The target is the 30S ribosomal protein S24e from Candidatus Pacearchaeota: MKIQKDFKNDLLGRREIEGFMEHTENPGKEGAKKAVVDFLKVDGNLVVIKRVVGNFGSNVFYVEAYVYDNEDAMKKVEPKPKEKKK

Our starting nanobody, numbered sequentially along its chain, is: QVQLVESGGGLVQAGDSLRLSCAASGRSFEYSNMGWFRQALGKEREFVAVITASGKETYYTDSVKGRFTISRDNAKNTVYLQMNSLKPEDTAVYYCARVLRVTDNPDEWNTGYNYWGQGTQVTVSS

Modelled complex:
Amino acid sequence: MKIQKDFKNDLLGRREIEGFMEHTENPGKEGAKKAVVDFLKVDGNLVVIKRVVGNFGSNVFYVEAYVYDNEDAMKKVEPKPKEKKK
Amino acid sequence: QVQLVESGGGLVQAGDSLRLSCAASGRSFEYSNMGWFRQALGKEREFVAVITASGKETYYTDSVKGRFTISRDNAKNTVYLQMNSLKPEDTAVYYCARVLRVTDNPDEWNTGYNYWGQGTQVTVSS
Repeated sequence: MKIQKDFKNDLLGRREIEGFMEHTENPGKEGAKKAVVDFLKVDGNLVVIKRVVGNFGSNVFYVEAYVYDNEDAMKKVEPKPKEKKK
Repeated sequence: QVQLVESGGGLVQAGDSLRLSCAASGRSFEYSNMGWFRQALGKEREFVAVITASGKETYYTDSVKGRFTISRDNAKNTVYLQMNSLKPEDTAVYYCARVLRVTDNPDEWNTGYNYWGQGTQVTVSS
């Protein structure tokens, strides 16, 4: 994974990450979260994946993620977890 | 929150081995970095070993390098500390904890608000 942007948002208590990852297929939000956690060595319970976008004909995927300082900062900003529906 | 229960301690002789276990309950264990810490009588709690959420990287305090091995089993929500060639100076209560950030510099590590449980006593006689 290669980080292109790592902005510390002190008002919201988070890092705003933009980067690229290589993957044989679309990693999805779960795969992107694992990649961010592995690369930044942060706690994944504080990571929110905003976007994962592939390039046509490429194994490179663009990732946008937030890494919160703590659960309180995350609770103030992120929507509550919702029950998954079909 | 995540609850952590340490086990596997005991009284052993110098040169012996022990394997500590830390059972985690709660969600998202697979996304957490985990560490072992210890506190000897009359001393401050100190870092022993850390393993990243992926299990790809491990870090050790200098006094245990080559003797201790941290590992994890995400299917069992468990972290292990294999302690070989034990010395009297390894005598302490051993605790596991979540580590919020793992960097090249242990001074920058953040354990968050994890509860420190009872721990597990390791006593190494000469």

Every structure and binding outcome here comes from computational prediction rather than measurement.

The first mutant combines Tyr31Phe, Tyr59Glu and Leu100Met, and it is predicted to bind more weakly than the starting design, our baseline. In that baseline, Tyr31 in CDR1 rests against the target's Lys33, Lys34 and Gly44, Tyr59 in CDR2 grazes target Lys41, and Leu100 in CDR3 lies against target Asp43. The mutant cannot be placed reliably on the target, so we can neither read its contacts nor single out a culprit.

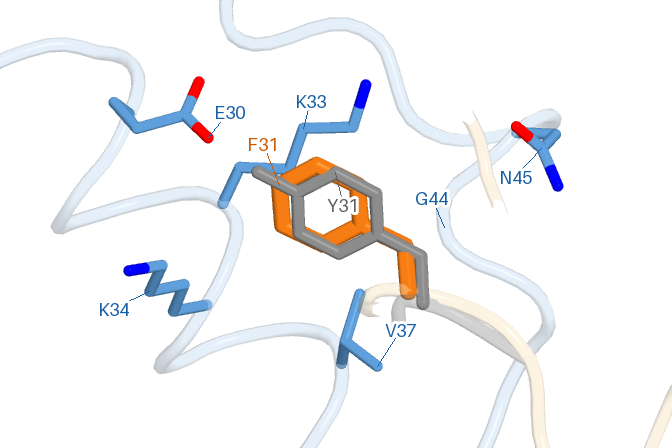
Tyr31Phe near target Lys33, Lys34 and Gly44, with the old side chain gray, the new one orange and target residues blue. Only one of the repeated predictions is pictured each time, with dashes for its possible hydrogen bonds; only those that persist from model to model count as bonds in the text.

Thr52Glu, in CDR2, is predicted to leave binding about unchanged. Glutamate keeps threonine's contact with target Lys41 and adds a salt bridge to it, while binder Tyr115 reaches target Glu71. But binder Glu57 loses its own bridge to Lys41, and binder Ser54 and Lys56 lose their polar links to target Asp38. Gains and losses seem to cancel, and the baseline stays.

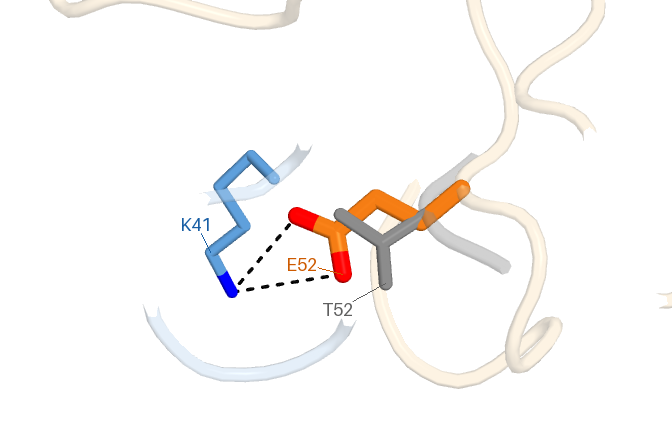
Thr52Glu beside target Lys41.

Arg101Met, in CDR3, scores level with the baseline. Arginine sits near another positive charge, the target's Arg15, whereas neutral methionine leans on target Val42. Removing that apparent repulsion brings no clear benefit, so arginine remains.

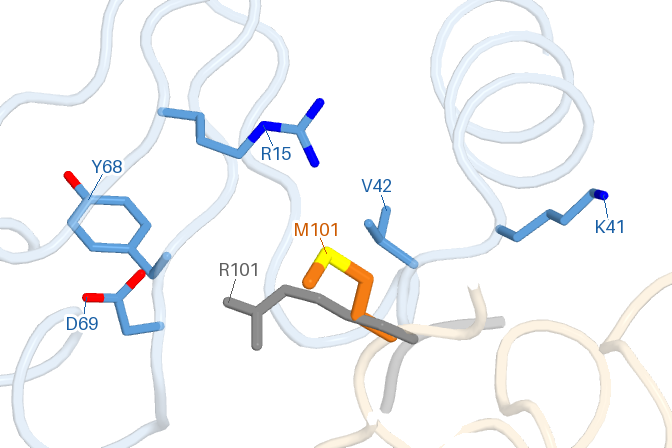
Arg101Met among target Arg15, Val42 and Asp69.

Together, Ser32Tyr, Leu100Ser and Tyr113Ile are predicted to impair binding, and they are dropped. Ser32 in CDR1 originally hydrogen-bonds to target Asp43 and Asn45, while Tyr113 in CDR3 has no lasting contact. No dependable complex emerges. Tyrosine may crowd position 32, or serine may offer too little surface at 100, but we cannot separate these effects.

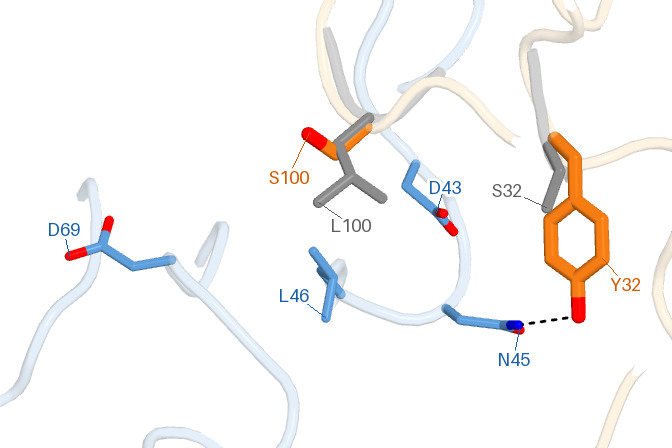
Leu100Ser and Ser32Tyr with target Asp43, Asn45 and Leu46.

The mutant carrying Tyr31Arg, Glu57Asp and Arg98Lys scores below the baseline. Its placement is uncertain, so we reason from the old contacts. Glu57 in CDR2 forms a salt bridge with target Lys41, and Arg98 in CDR3 with target Asp43 and Glu71. Their replacements keep the charge but shorten the reach, while arginine at 31 would approach the target's lysines. Any of these could hurt, and none is kept.

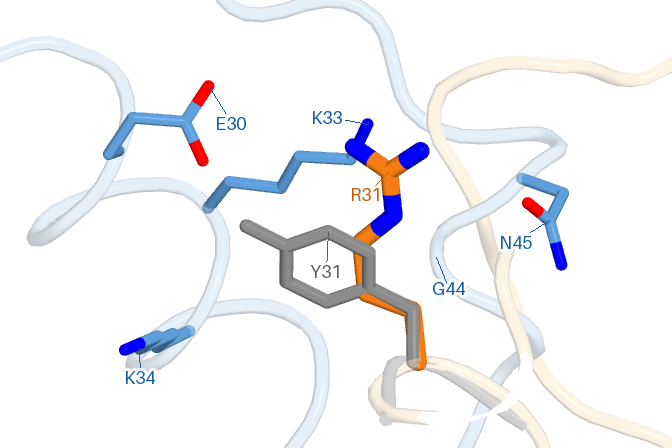
Tyr31Arg, overlaid on the earlier design's pose, near target Lys33 and Lys34.

Leu100Val is predicted to be tolerated, without improving on the baseline. The backbone hydrogen bond to target Asp43 survives, but the smaller side chain no longer presses against that residue. Binder Arg98 loses its bridge to Asp43, while binder Tyr113 picks up target Asp43 and Leu46, perhaps in compensation. Leucine stays.

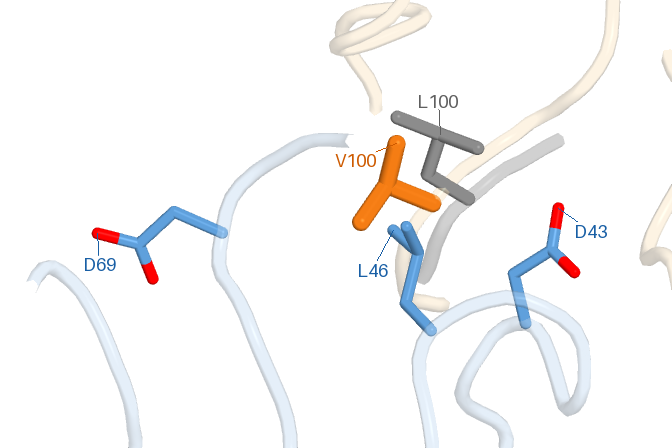
Leu100Val beside target Asp43 and Leu46.

With Lys56Tyr, Tyr59Gln and Leu100Gln, predicted binding diminishes, and the baseline holds. This mutant removes the CDR2 charge that pairs with target Asp38 and puts a polar amide where leucine meets target Asp43. Either might matter, but there is no trustworthy bound structure to tell us.

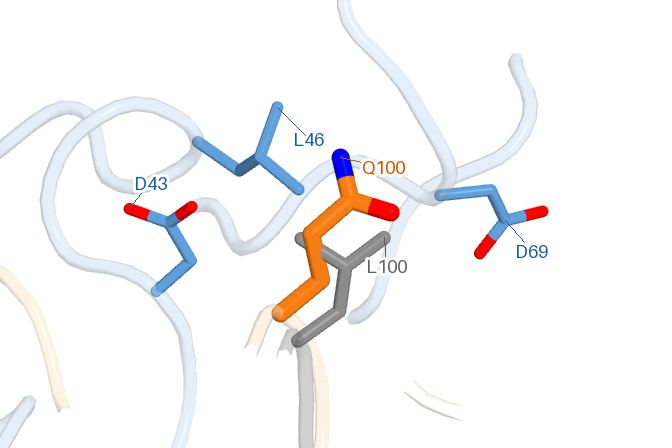
Leu100Gln with target Asp43, Leu46 and Asp69.

Ser28Thr, Trp109Phe and Gly112Ser together score about the same as the baseline and are not retained. In CDR1, serine hydrogen-bonds to target Asn45, and threonine settles against that residue with a backbone hydrogen bond. Neither CDR3 position engages the target steadily, before or after. Elsewhere, binder Ser54 loses its hydrogen bond to target Asp38, and Leu100 its packing against target Asp43.

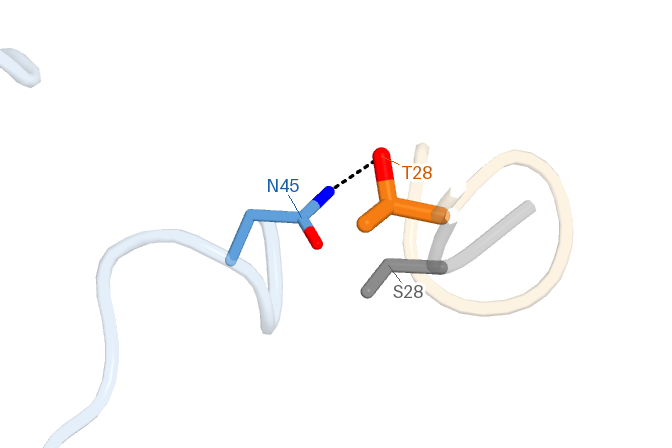
Ser28Thr next to target Asn45.

Val102Thr, in CDR3, is predicted to be damaging. Valine lies against target Lys41, and their backbones share a hydrogen bond. Threonine has nearly the same shape, yet swapping a methyl for a hydroxyl leaves no convincing complex. This suggests that lysine's hydrocarbon stem prefers a nonpolar neighbor, and threonine is discarded.

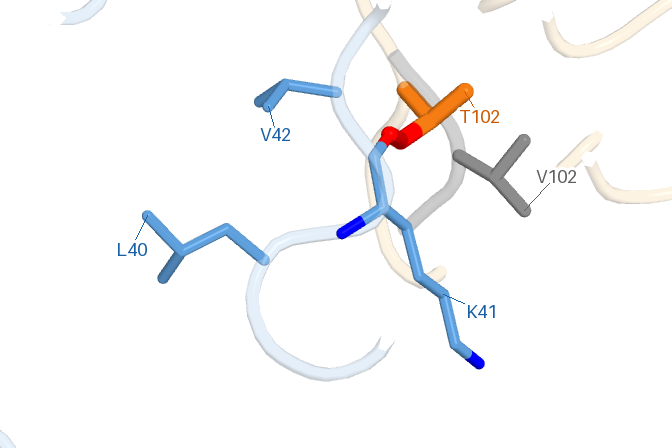
Val102Thr alongside target Leu40, Lys41 and Val42.

Combining Tyr31Ala, Tyr59Lys and Leu100Tyr is predicted to weaken binding, so the baseline stands. Alanine removes the ring that meets target Lys33 and Lys34, lysine brings positive charge near target Lys41, and tyrosine adds bulk by target Asp43. With the binding geometry unresolved, each remains only a possible cause.

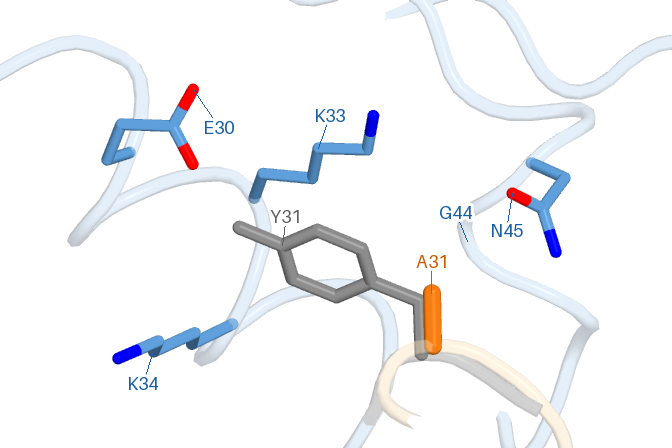
Tyr31Ala, overlaid on the earlier design's pose, near target Lys33, Lys34 and Gly44.

Ser32Asn alone scores below the baseline and is set aside. Asparagine could in principle replace serine's hydrogen bonds to target Asp43 and Asn45, yet the mutant finds no well-defined position on the target. The site may simply lack room for a larger side chain.

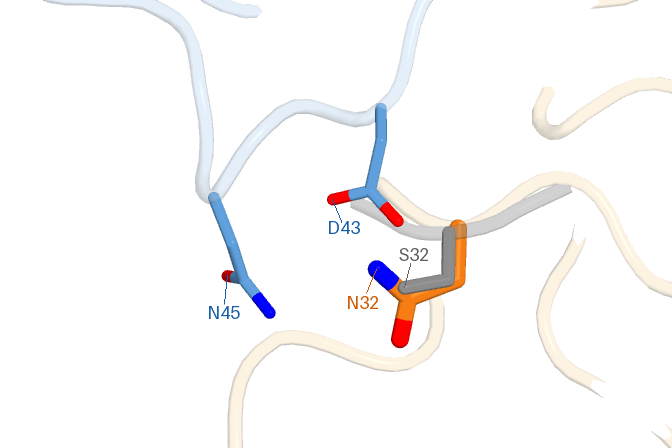
Ser32Asn near target Asp43 and Asn45.

The Tyr31Leu mutant is predicted to bind more tightly, and it becomes the baseline. Leucine keeps the backbone hydrogen bond and the packing with target Gly44, but gives up tyrosine's contacts with target Lys33 and Lys34. A compact aliphatic group may fit more comfortably, though the contacts alone do not explain the gain.

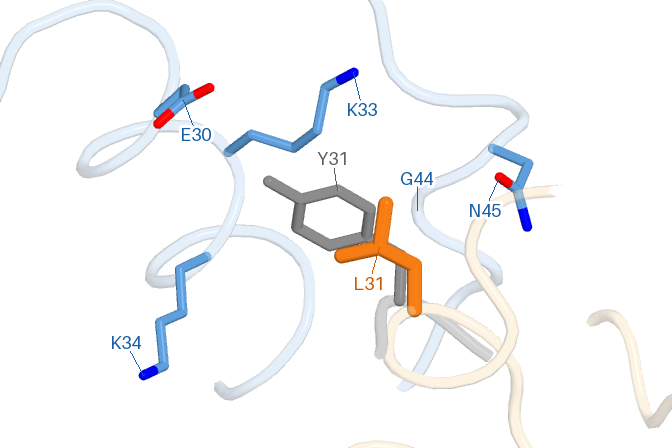
Tyr31Leu among target Lys33, Lys34 and Gly44.

On this new baseline, Leu100Phe is predicted to impair binding. Leucine here nestles against target Asp43 and Leu46, whereas the phenylalanine mutant has no reliable placement. Since valine is tolerated in the earlier background, the ring is plausibly too bulky. Leu100 remains.

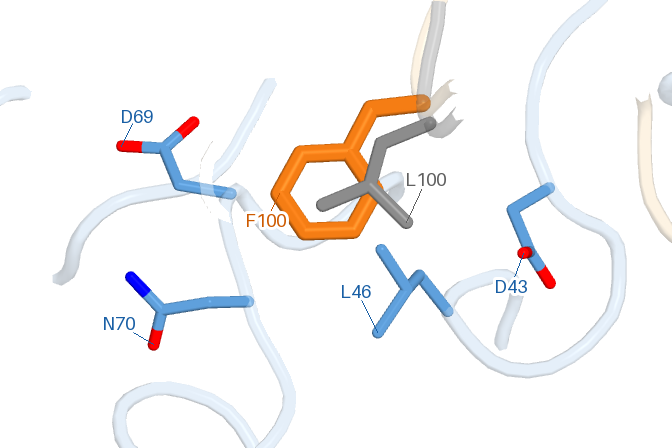
Leu100Phe near target Asp43, Leu46 and Asn70.

Val102Ile is predicted to boost binding, and it joins Leu31 in the baseline. Isoleucine preserves both the backbone hydrogen bond and the side-chain contact with target Lys41, and binder Tyr115 gains a hydrogen bond to target Glu71. Recall threonine at this position: taken together, the two mutants suggest that Lys41 favors hydrophobic cover.

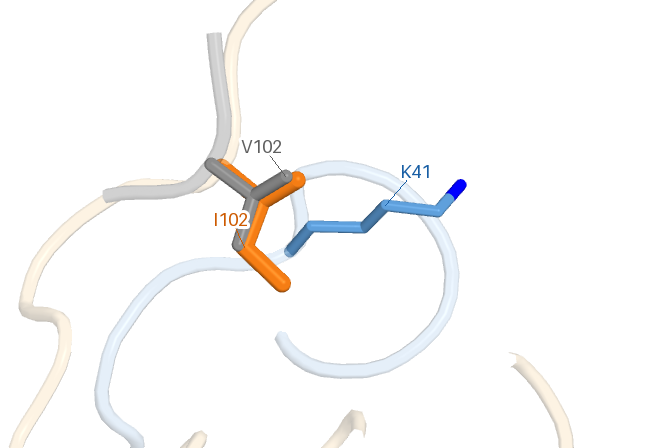
Val102Ile against target Lys41.

Ser28Thr, now by itself, is predicted to be neutral. Serine only brushes target Asn45 in this baseline, and threonine makes a backbone hydrogen bond to it. That apparently adds little, and serine stays.

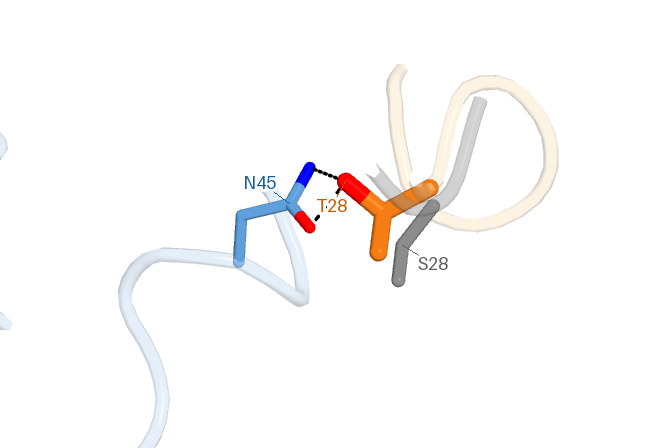
Ser28Thr with target Asn45.

Glu30Asp, in the binder's CDR1, scores on a par with the baseline and is not adopted. Neither side chain holds a steady contact with the target and the charge is unchanged, which probably explains the indifference.

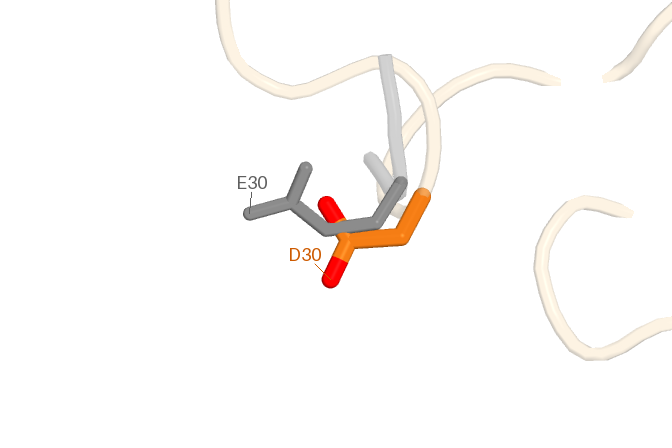
The binder's Glu30Asp, with no target residue close enough to draw.

The mutant with Ser32Ala, Lys56Leu and Thr58Ile is predicted to bind far more tightly, and all three substitutions are kept. Alanine gives up serine's hydrogen bonds to target Asp43 and Asn45 and only skims Asp43. The CDR2 positions, 56 and 58, have no persistent contact in either baseline or mutant.

The new contacts appear elsewhere. Binder Glu30 makes a backbone hydrogen bond to target Lys34, Leu31 reaches target Val37, and Thr52 meets target Lys41, although Leu100 stops packing against target Asp43. A small residue at 32 may let the loops settle differently, which would fit the poorer showing of mutants with asparagine or tyrosine there. Still, no mutant isolates alanine, so the credit belongs to the combination.

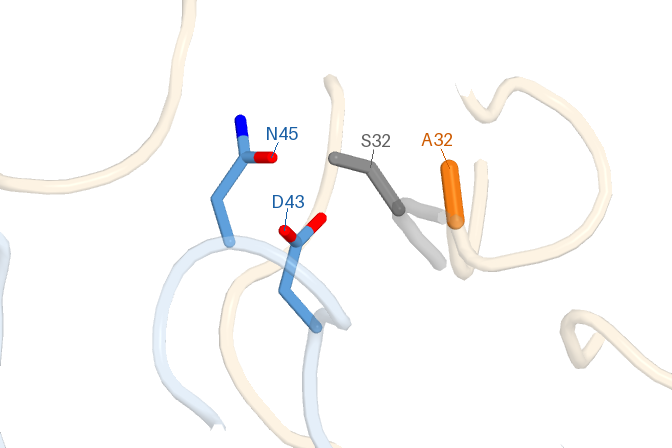
Ser32Ala beside target Asp43 and Asn45.

The best design therefore carries Tyr31Leu, Ser32Ala, Lys56Leu, Thr58Ile and Val102Ile. It scores far above the start, and its interface is predicted with confidence. Its sequence is: QVQLVESGGGLVQAGDSLRLSCAASGRSFELANMGWFRQALGKEREFVAVITASGLEIYYTDSVKGRFTISRDNAKNTVYLQMNSLKPEDTAVYYCARVLRITDNPDEWNTGYNYWGQGTQVTVSS

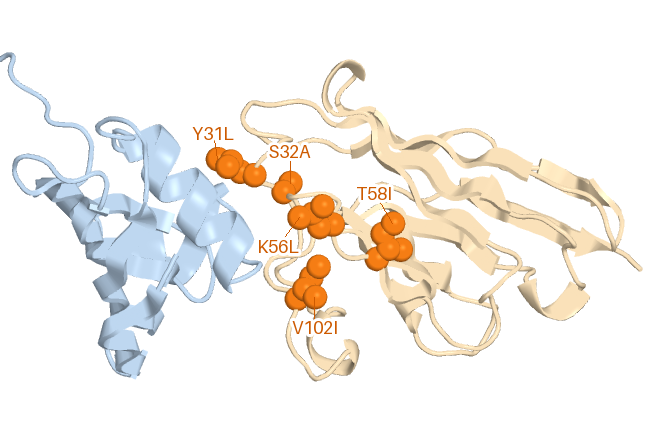
The whole final complex, with the target pale blue, the binder pale orange and side chains that differ from the start as orange spheres.

So what does this target want? The predictions favor a binder that grips the target's stretch from Lys41 to Gly44, backbone to backbone, through binder positions 31, 100 and 102. They favor aliphatic side chains at all three: leucine at 31 against target Lys33, Lys34, Val37 and Gly44, leucine at 100 against target Leu46 and Asn70, and isoleucine at 102 along target Lys41.

Around that core, the best model keeps polar partners. Binder Asn33 and Glu57 hold target Lys41, Arg98 pairs with target Asp43, Arg101 bonds to the backbone of target Tyr68 and Asp69, and Tyr115 reaches target Asn45 and Glu71. Position 32 appears best kept small, with alanine favored in the company of Leu56 and Ile58.

The predictions argue against a larger residue at 32, an aromatic ring at 100 and a polar group at 102. Nor do they reliably reward an added salt bridge or hydrogen bond, especially when it displaces one the binder already has.